# Shaping a minibinder against the UBC core domain of crossbronx

The starting design is a 79-residue minibinder that lays its β-sheet against the UBC core domain of Protein crossbronx from Drosophila willistoni.

Starting design: MVEFEKVYTDNPWIRKYRDELGRQLQVIYDIEDKILFAMYVSKDGELEVILYPMKVKIEDAERLLDEQAKKYLKELLNQ

Target: QQEYKILAEYKMIESEKIGGVYVIPSYANSLQWFGVFFGRKDFYSEGVFRFTLLLPDRFPDDKTLPSIIFQQKIFHPLICPYTHSLDISHAFPEWRCGDDHLWQLLKYMQAVFSDPLESIRHVEMDKLKNSEAADLLINNREEFANRTRENIRESLA

Binder residues F37, M39, V41, L47 and V49 cover a largely hydrophobic surface built from the target's Y22, I24, F34, V36 and F38. On the flanks, binder K16 pairs with target E14, and binder D33 with target R40.

All structures and binding changes here are computed predictions, not laboratory measurements. Each candidate adds one mutation to the best design so far, called the reference.

## M39P

Binder M39, in strand 3, rests against target Y22, I24 and V36. For the M39P variant, predicted affinity stays about level with the reference. Proline reaches only I24, and the binder shifts, trading its salt bridge to target E14 for one to K17. New contacts may offset the lost ones. The starting design remains the reference.

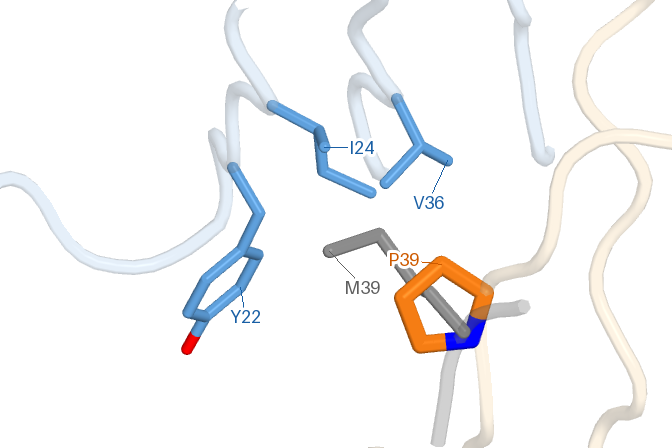
Binder mutation M39P, with the old side chain in gray, the new one in orange and target Y22, I24 and V36 in blue. Only one of the repeated predictions is pictured each time, with dashes for its possible hydrogen bonds; the text follows the consensus of the predictions, so the two can differ.

## Y52I

Binder Y52, in a loop, touches target V48 and L156 and hydrogen-bonds to R50. With Y52I, the binder is expected to bind about as tightly. Isoleucine makes no lasting contact with the target, which suggests that the tyrosine's interactions are dispensable. Y52 stays.

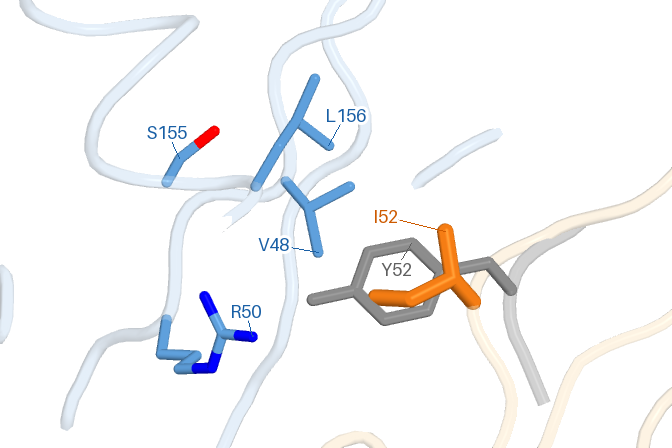
Y52I beside target V48, R50 and L156.

## L47F

Binder L47, in strand 4, lies against target F34, G35 and R50. L47F is predicted to make a far better binder than the reference. Phenylalanine keeps those partners and also reaches target I24. Nearby, the backbone of binder V49 gains a hydrogen bond to target R50, while binder Y52 loses its own. The broad, nonpolar ring probably fills this site more completely than leucine does. This candidate becomes the reference.

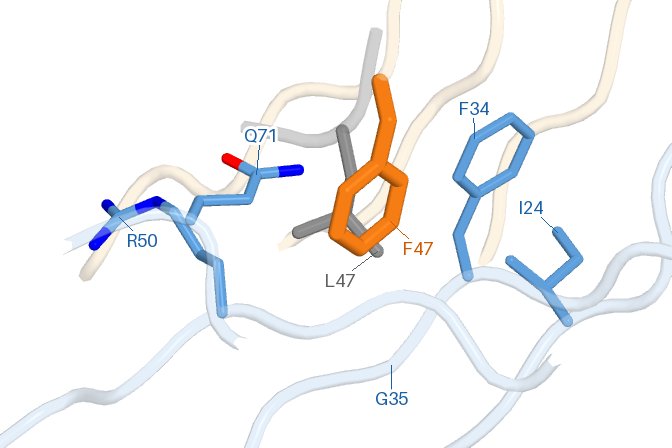
L47F among target I24, F34, G35 and R50.

## D10E

Binder D10, in a loop, forms a salt bridge with target K17. One would expect the D10E variant to bind the target about as tightly as the reference. Glutamate preserves the bridge and also leans against the lysine. With the charge unchanged, the extra methylene seems to add little, and the mutation is not kept.

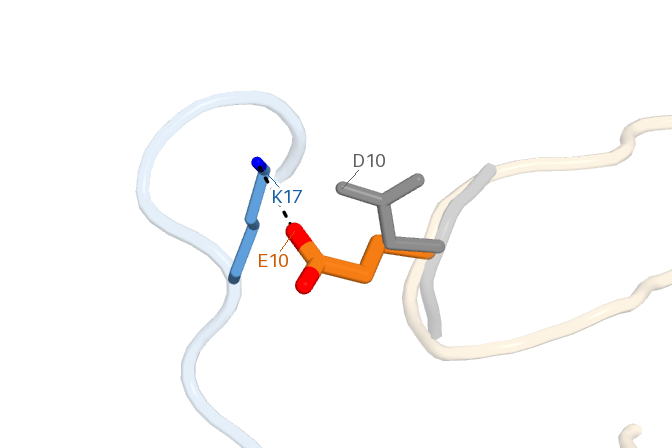
D10E next to target K17.

## P12V

Binder P12, another loop residue, sits against target Y22. For the P12V variant, computed affinity is essentially unchanged. Valine only grazes the tyrosine, while binder N11 picks up a contact with target K17. Close packing at position 12 may therefore matter little. The reference stands.

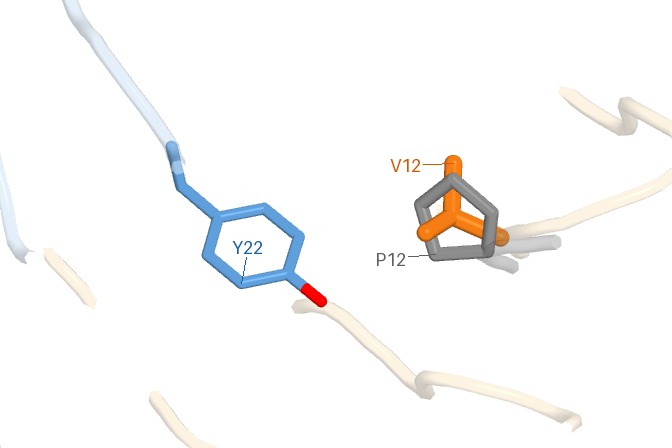
P12V near target Y22.

## F47Y

Binder F47 contacts target I24, F34, G35 and R50. With F47Y, the binder is expected to bind less tightly. Tyrosine retains F34 and G35 and hydrogen-bonds to the G35 backbone, but gives up I24 and R50. Binder Q24 and V41 also lose touch with target I24. Accommodating the hydroxyl plausibly costs more in packing than the hydrogen bond returns. F47 stays.

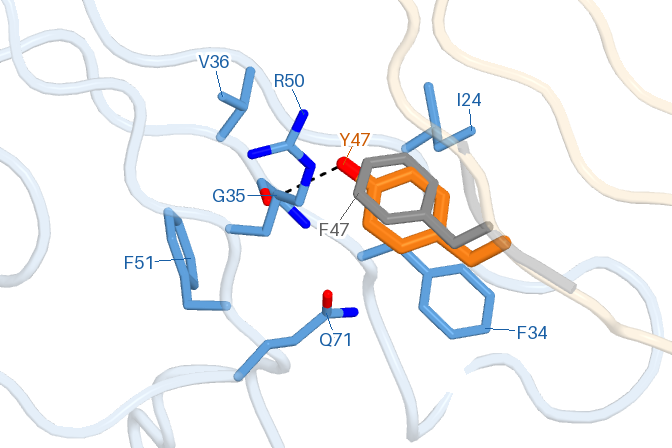
F47Y with target I24, F34, G35 and R50.

## P12F

This mutation puts an aromatic ring in place of binder P12, which touches target Y22. The P12F binder is likely on par with the reference. Phenylalanine contacts both K17 and Y22 of the target, but binder I28 leaves Y22 and binder D30 loses its salt bridge to target R40. The gains and losses may cancel, and proline is retained.

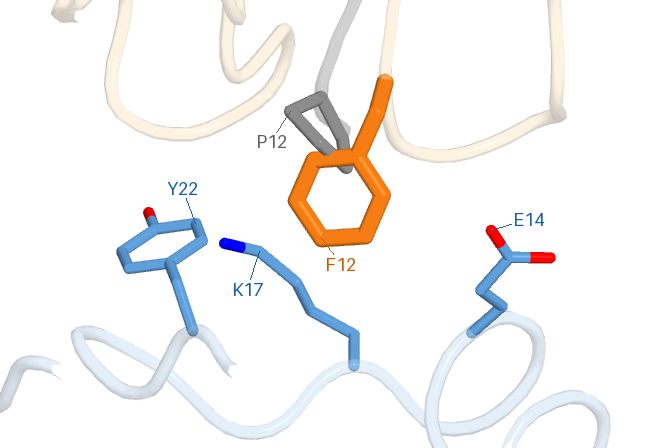
P12F beside target E14, K17 and Y22.

## Q24F

Binder Q24, in strand 2, touches target I24 and hydrogen-bonds to the backbone of P25. One would expect the Q24F variant to bind slightly more tightly than the reference. The ring lies along target I24, P25, S26 and Y27, and binder Q26 gains a hydrogen bond to the backbone of target V23. Wider coverage probably just outweighs the glutamine's lost hydrogen bond. The reference now carries L47F and Q24F.

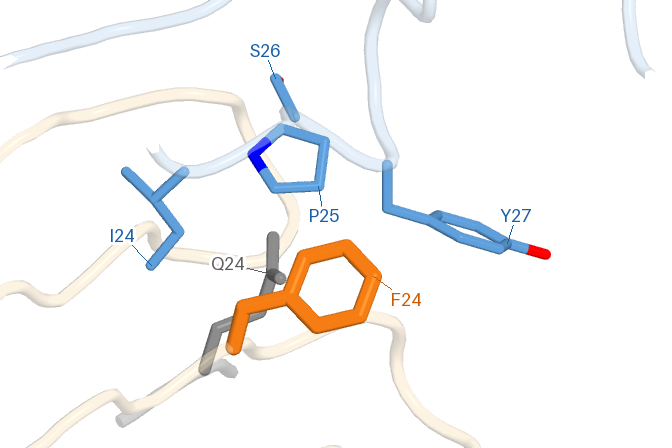
Q24F alongside target I24, P25, S26 and Y27.

## F47M

Here a flexible chain replaces the ring of binder F47, which spans target I24, F34, G35 and R50. For the F47M variant, predicted affinity falls sharply. Methionine keeps the other partners but misses I24, and binder F24 comes away from target P25 and Y27. Hydrophobicity alone appears insufficient, and the rigid ring may help seat the neighboring parts of the sheet. The mutation is discarded.

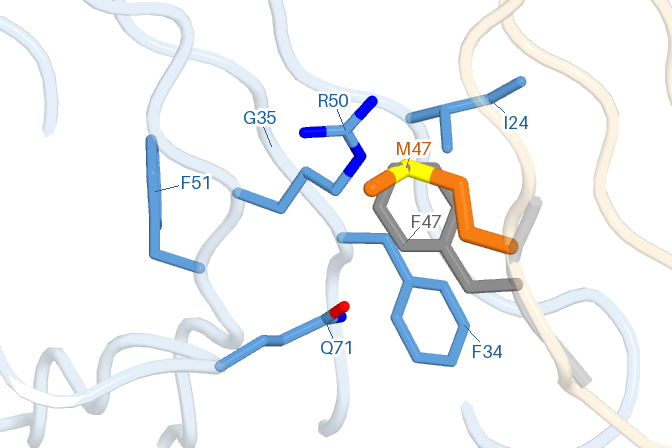
F47M among target I24, F34, G35 and R50.

## F47I

Binder F47, with its contacts to target I24, F34, G35 and R50, now gives way to a β-branched residue. With F47I, the binder is expected to bind far less tightly. Isoleucine touches only target F34 and Q71, and binder F24 again loses target P25 and Y27. Leucine, tyrosine, methionine and isoleucine all lack the contact with target I24, so phenylalanine's advantage may lie in bridging that residue and F34. The reference is unchanged.

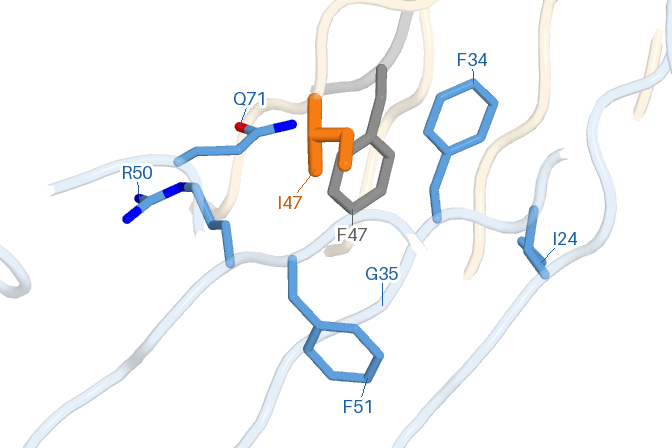
F47I with target I24, F34, G35, R50 and Q71.

## L51V

Binder L51, in strand 4, only brushes target V48 and R50. L51V likely yields a binder on par with the reference. Valine keeps just a faint contact with V48, and there is presumably little to lose by shortening so loosely engaged a side chain. Leucine stays.

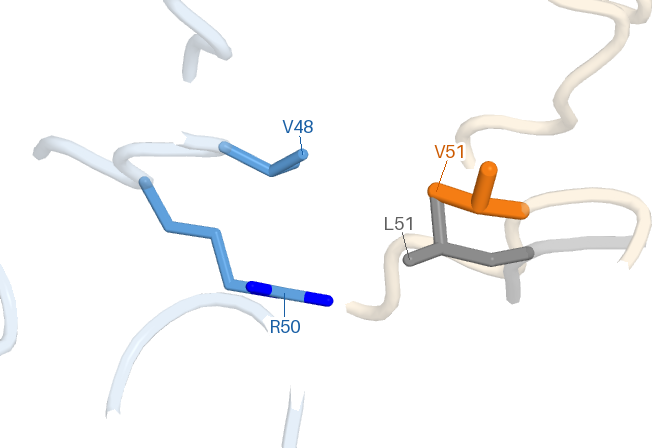
L51V near target V48 and R50.

## V41F

Binder V41, in strand 3, nestles against target I24, S26 and F34. One would expect the V41F variant to bind far more weakly than the reference. Phenylalanine touches target I24, Y27 and F34, and the backbones of binder R23 and F24 gain hydrogen bonds to Y27, while binder Q26 loses target I24. These contacts do not explain so large a drop, though the ring may be too bulky for the space. V41 is retained.

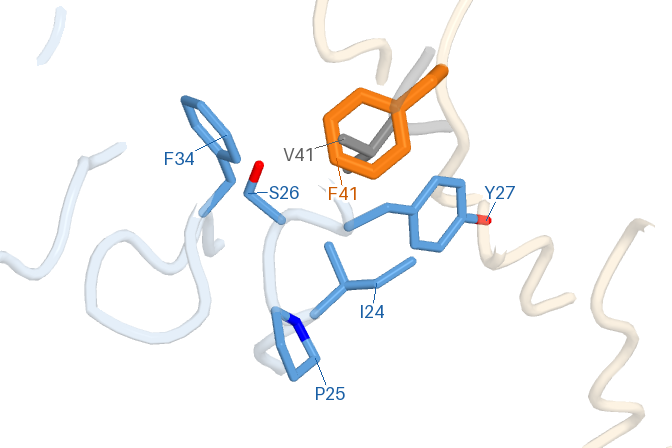
V41F among target I24, S26, Y27 and F34.

## L51A

This mutation trims binder L51, with its light touch on target V48 and R50, to a methyl group. For the L51A variant, modelled affinity stays about level. Alanine has no persistent target contact. Together with L51V, this suggests that the side chain contributes little. The reference stands.

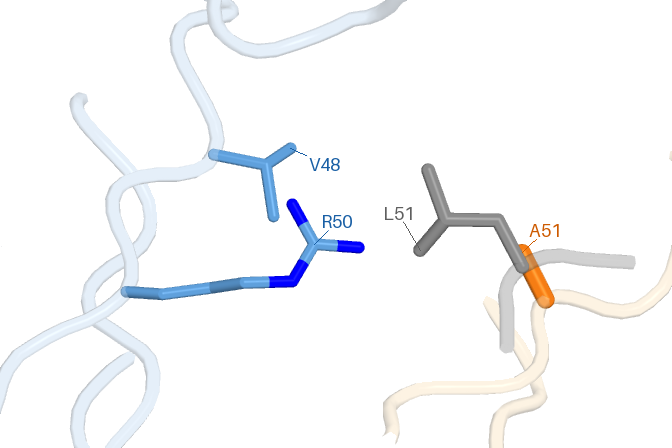
L51A beside target V48 and R50.

## I35R

Binder I35, in strand 3, rests on target F38. With I35R, the binder is expected to bind slightly more tightly. Arginine keeps the F38 contact, and elsewhere binder T9 gains a hydrogen bond to target E14. The positive charge may suit nearby target E46, but no salt bridge to it appears, so the cause is uncertain. I35R joins the reference.

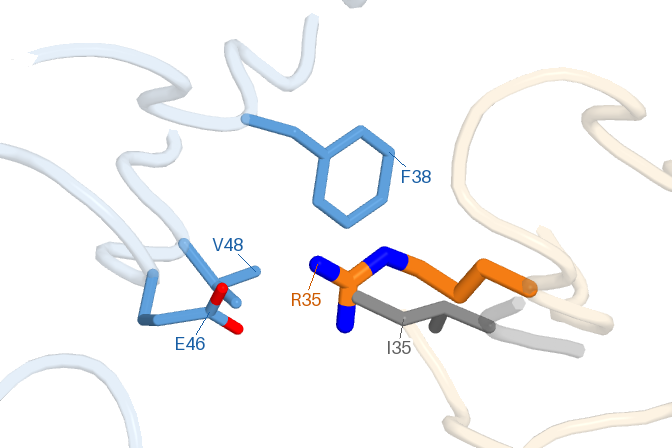
I35R with target F38, E46 and V48.

## K16E

Binder K16, in strand 1, hydrogen-bonds to target Y10 and forms a salt bridge with E14. The K16E binder is likely on par with the reference. Glutamate still bonds to Y10 but places a negative charge near E14. New hydrogen bonds from binder Y8 and D10 to target K11 and S15 may compensate. The mutation is not kept.

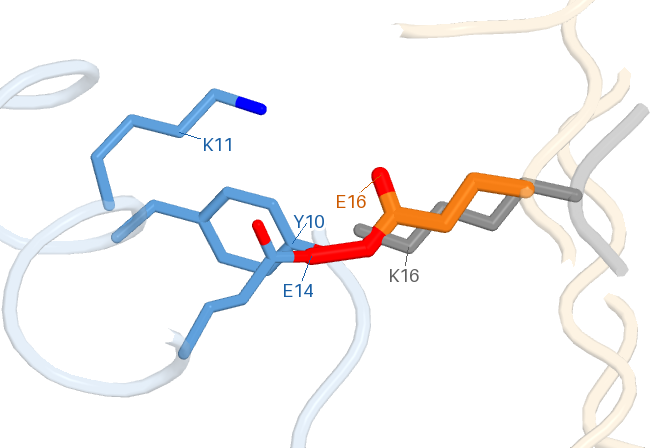
K16E near target Y10, K11 and E14.

## The design with Q24F, I35R and L47F

The best design overall carries Q24F, I35R and L47F. It is predicted to bind far better than the starting design, and its interface is modelled with confidence.

Final design: MVEFEKVYTDNPWIRKYRDELGRFLQVIYDIEDKRLFAMYVSKDGEFEVILYPMKVKIEDAERLLDEQAKKYLKELLNQ

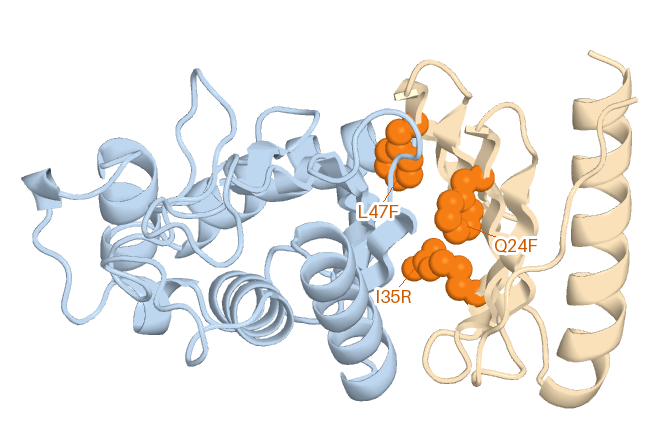
The final complex, with the target in pale blue, the binder in pale orange and the side chains from Q24F, I35R and L47F as orange spheres.

## What this target wants from a binder

The predictions favor close nonpolar packing around target I24 and F34. Binder position 47 offers the largest gain, with phenylalanine preferred over every alternative tried. Phenylalanine at binder position 24 adds a little, covering target I24 and P25, as does arginine at position 35, against target F38. Position 41 favors compact valine over phenylalanine.

Binder F37, M39 and V49 extend the hydrophobic contact across target Y22, V36 and F38, while binder D30, E32 and D33 pair with target R40. Of these positions only 39 is varied here, and it tolerates proline, so their exact needs remain open. The substitutions tried at binder positions 10, 12, 16, 51 and 52 make little predicted difference.

The changes to avoid, according to the predictions, lie in the hydrophobic center: an aliphatic side chain or an added hydroxyl at binder position 47, and a bulky ring at position 41.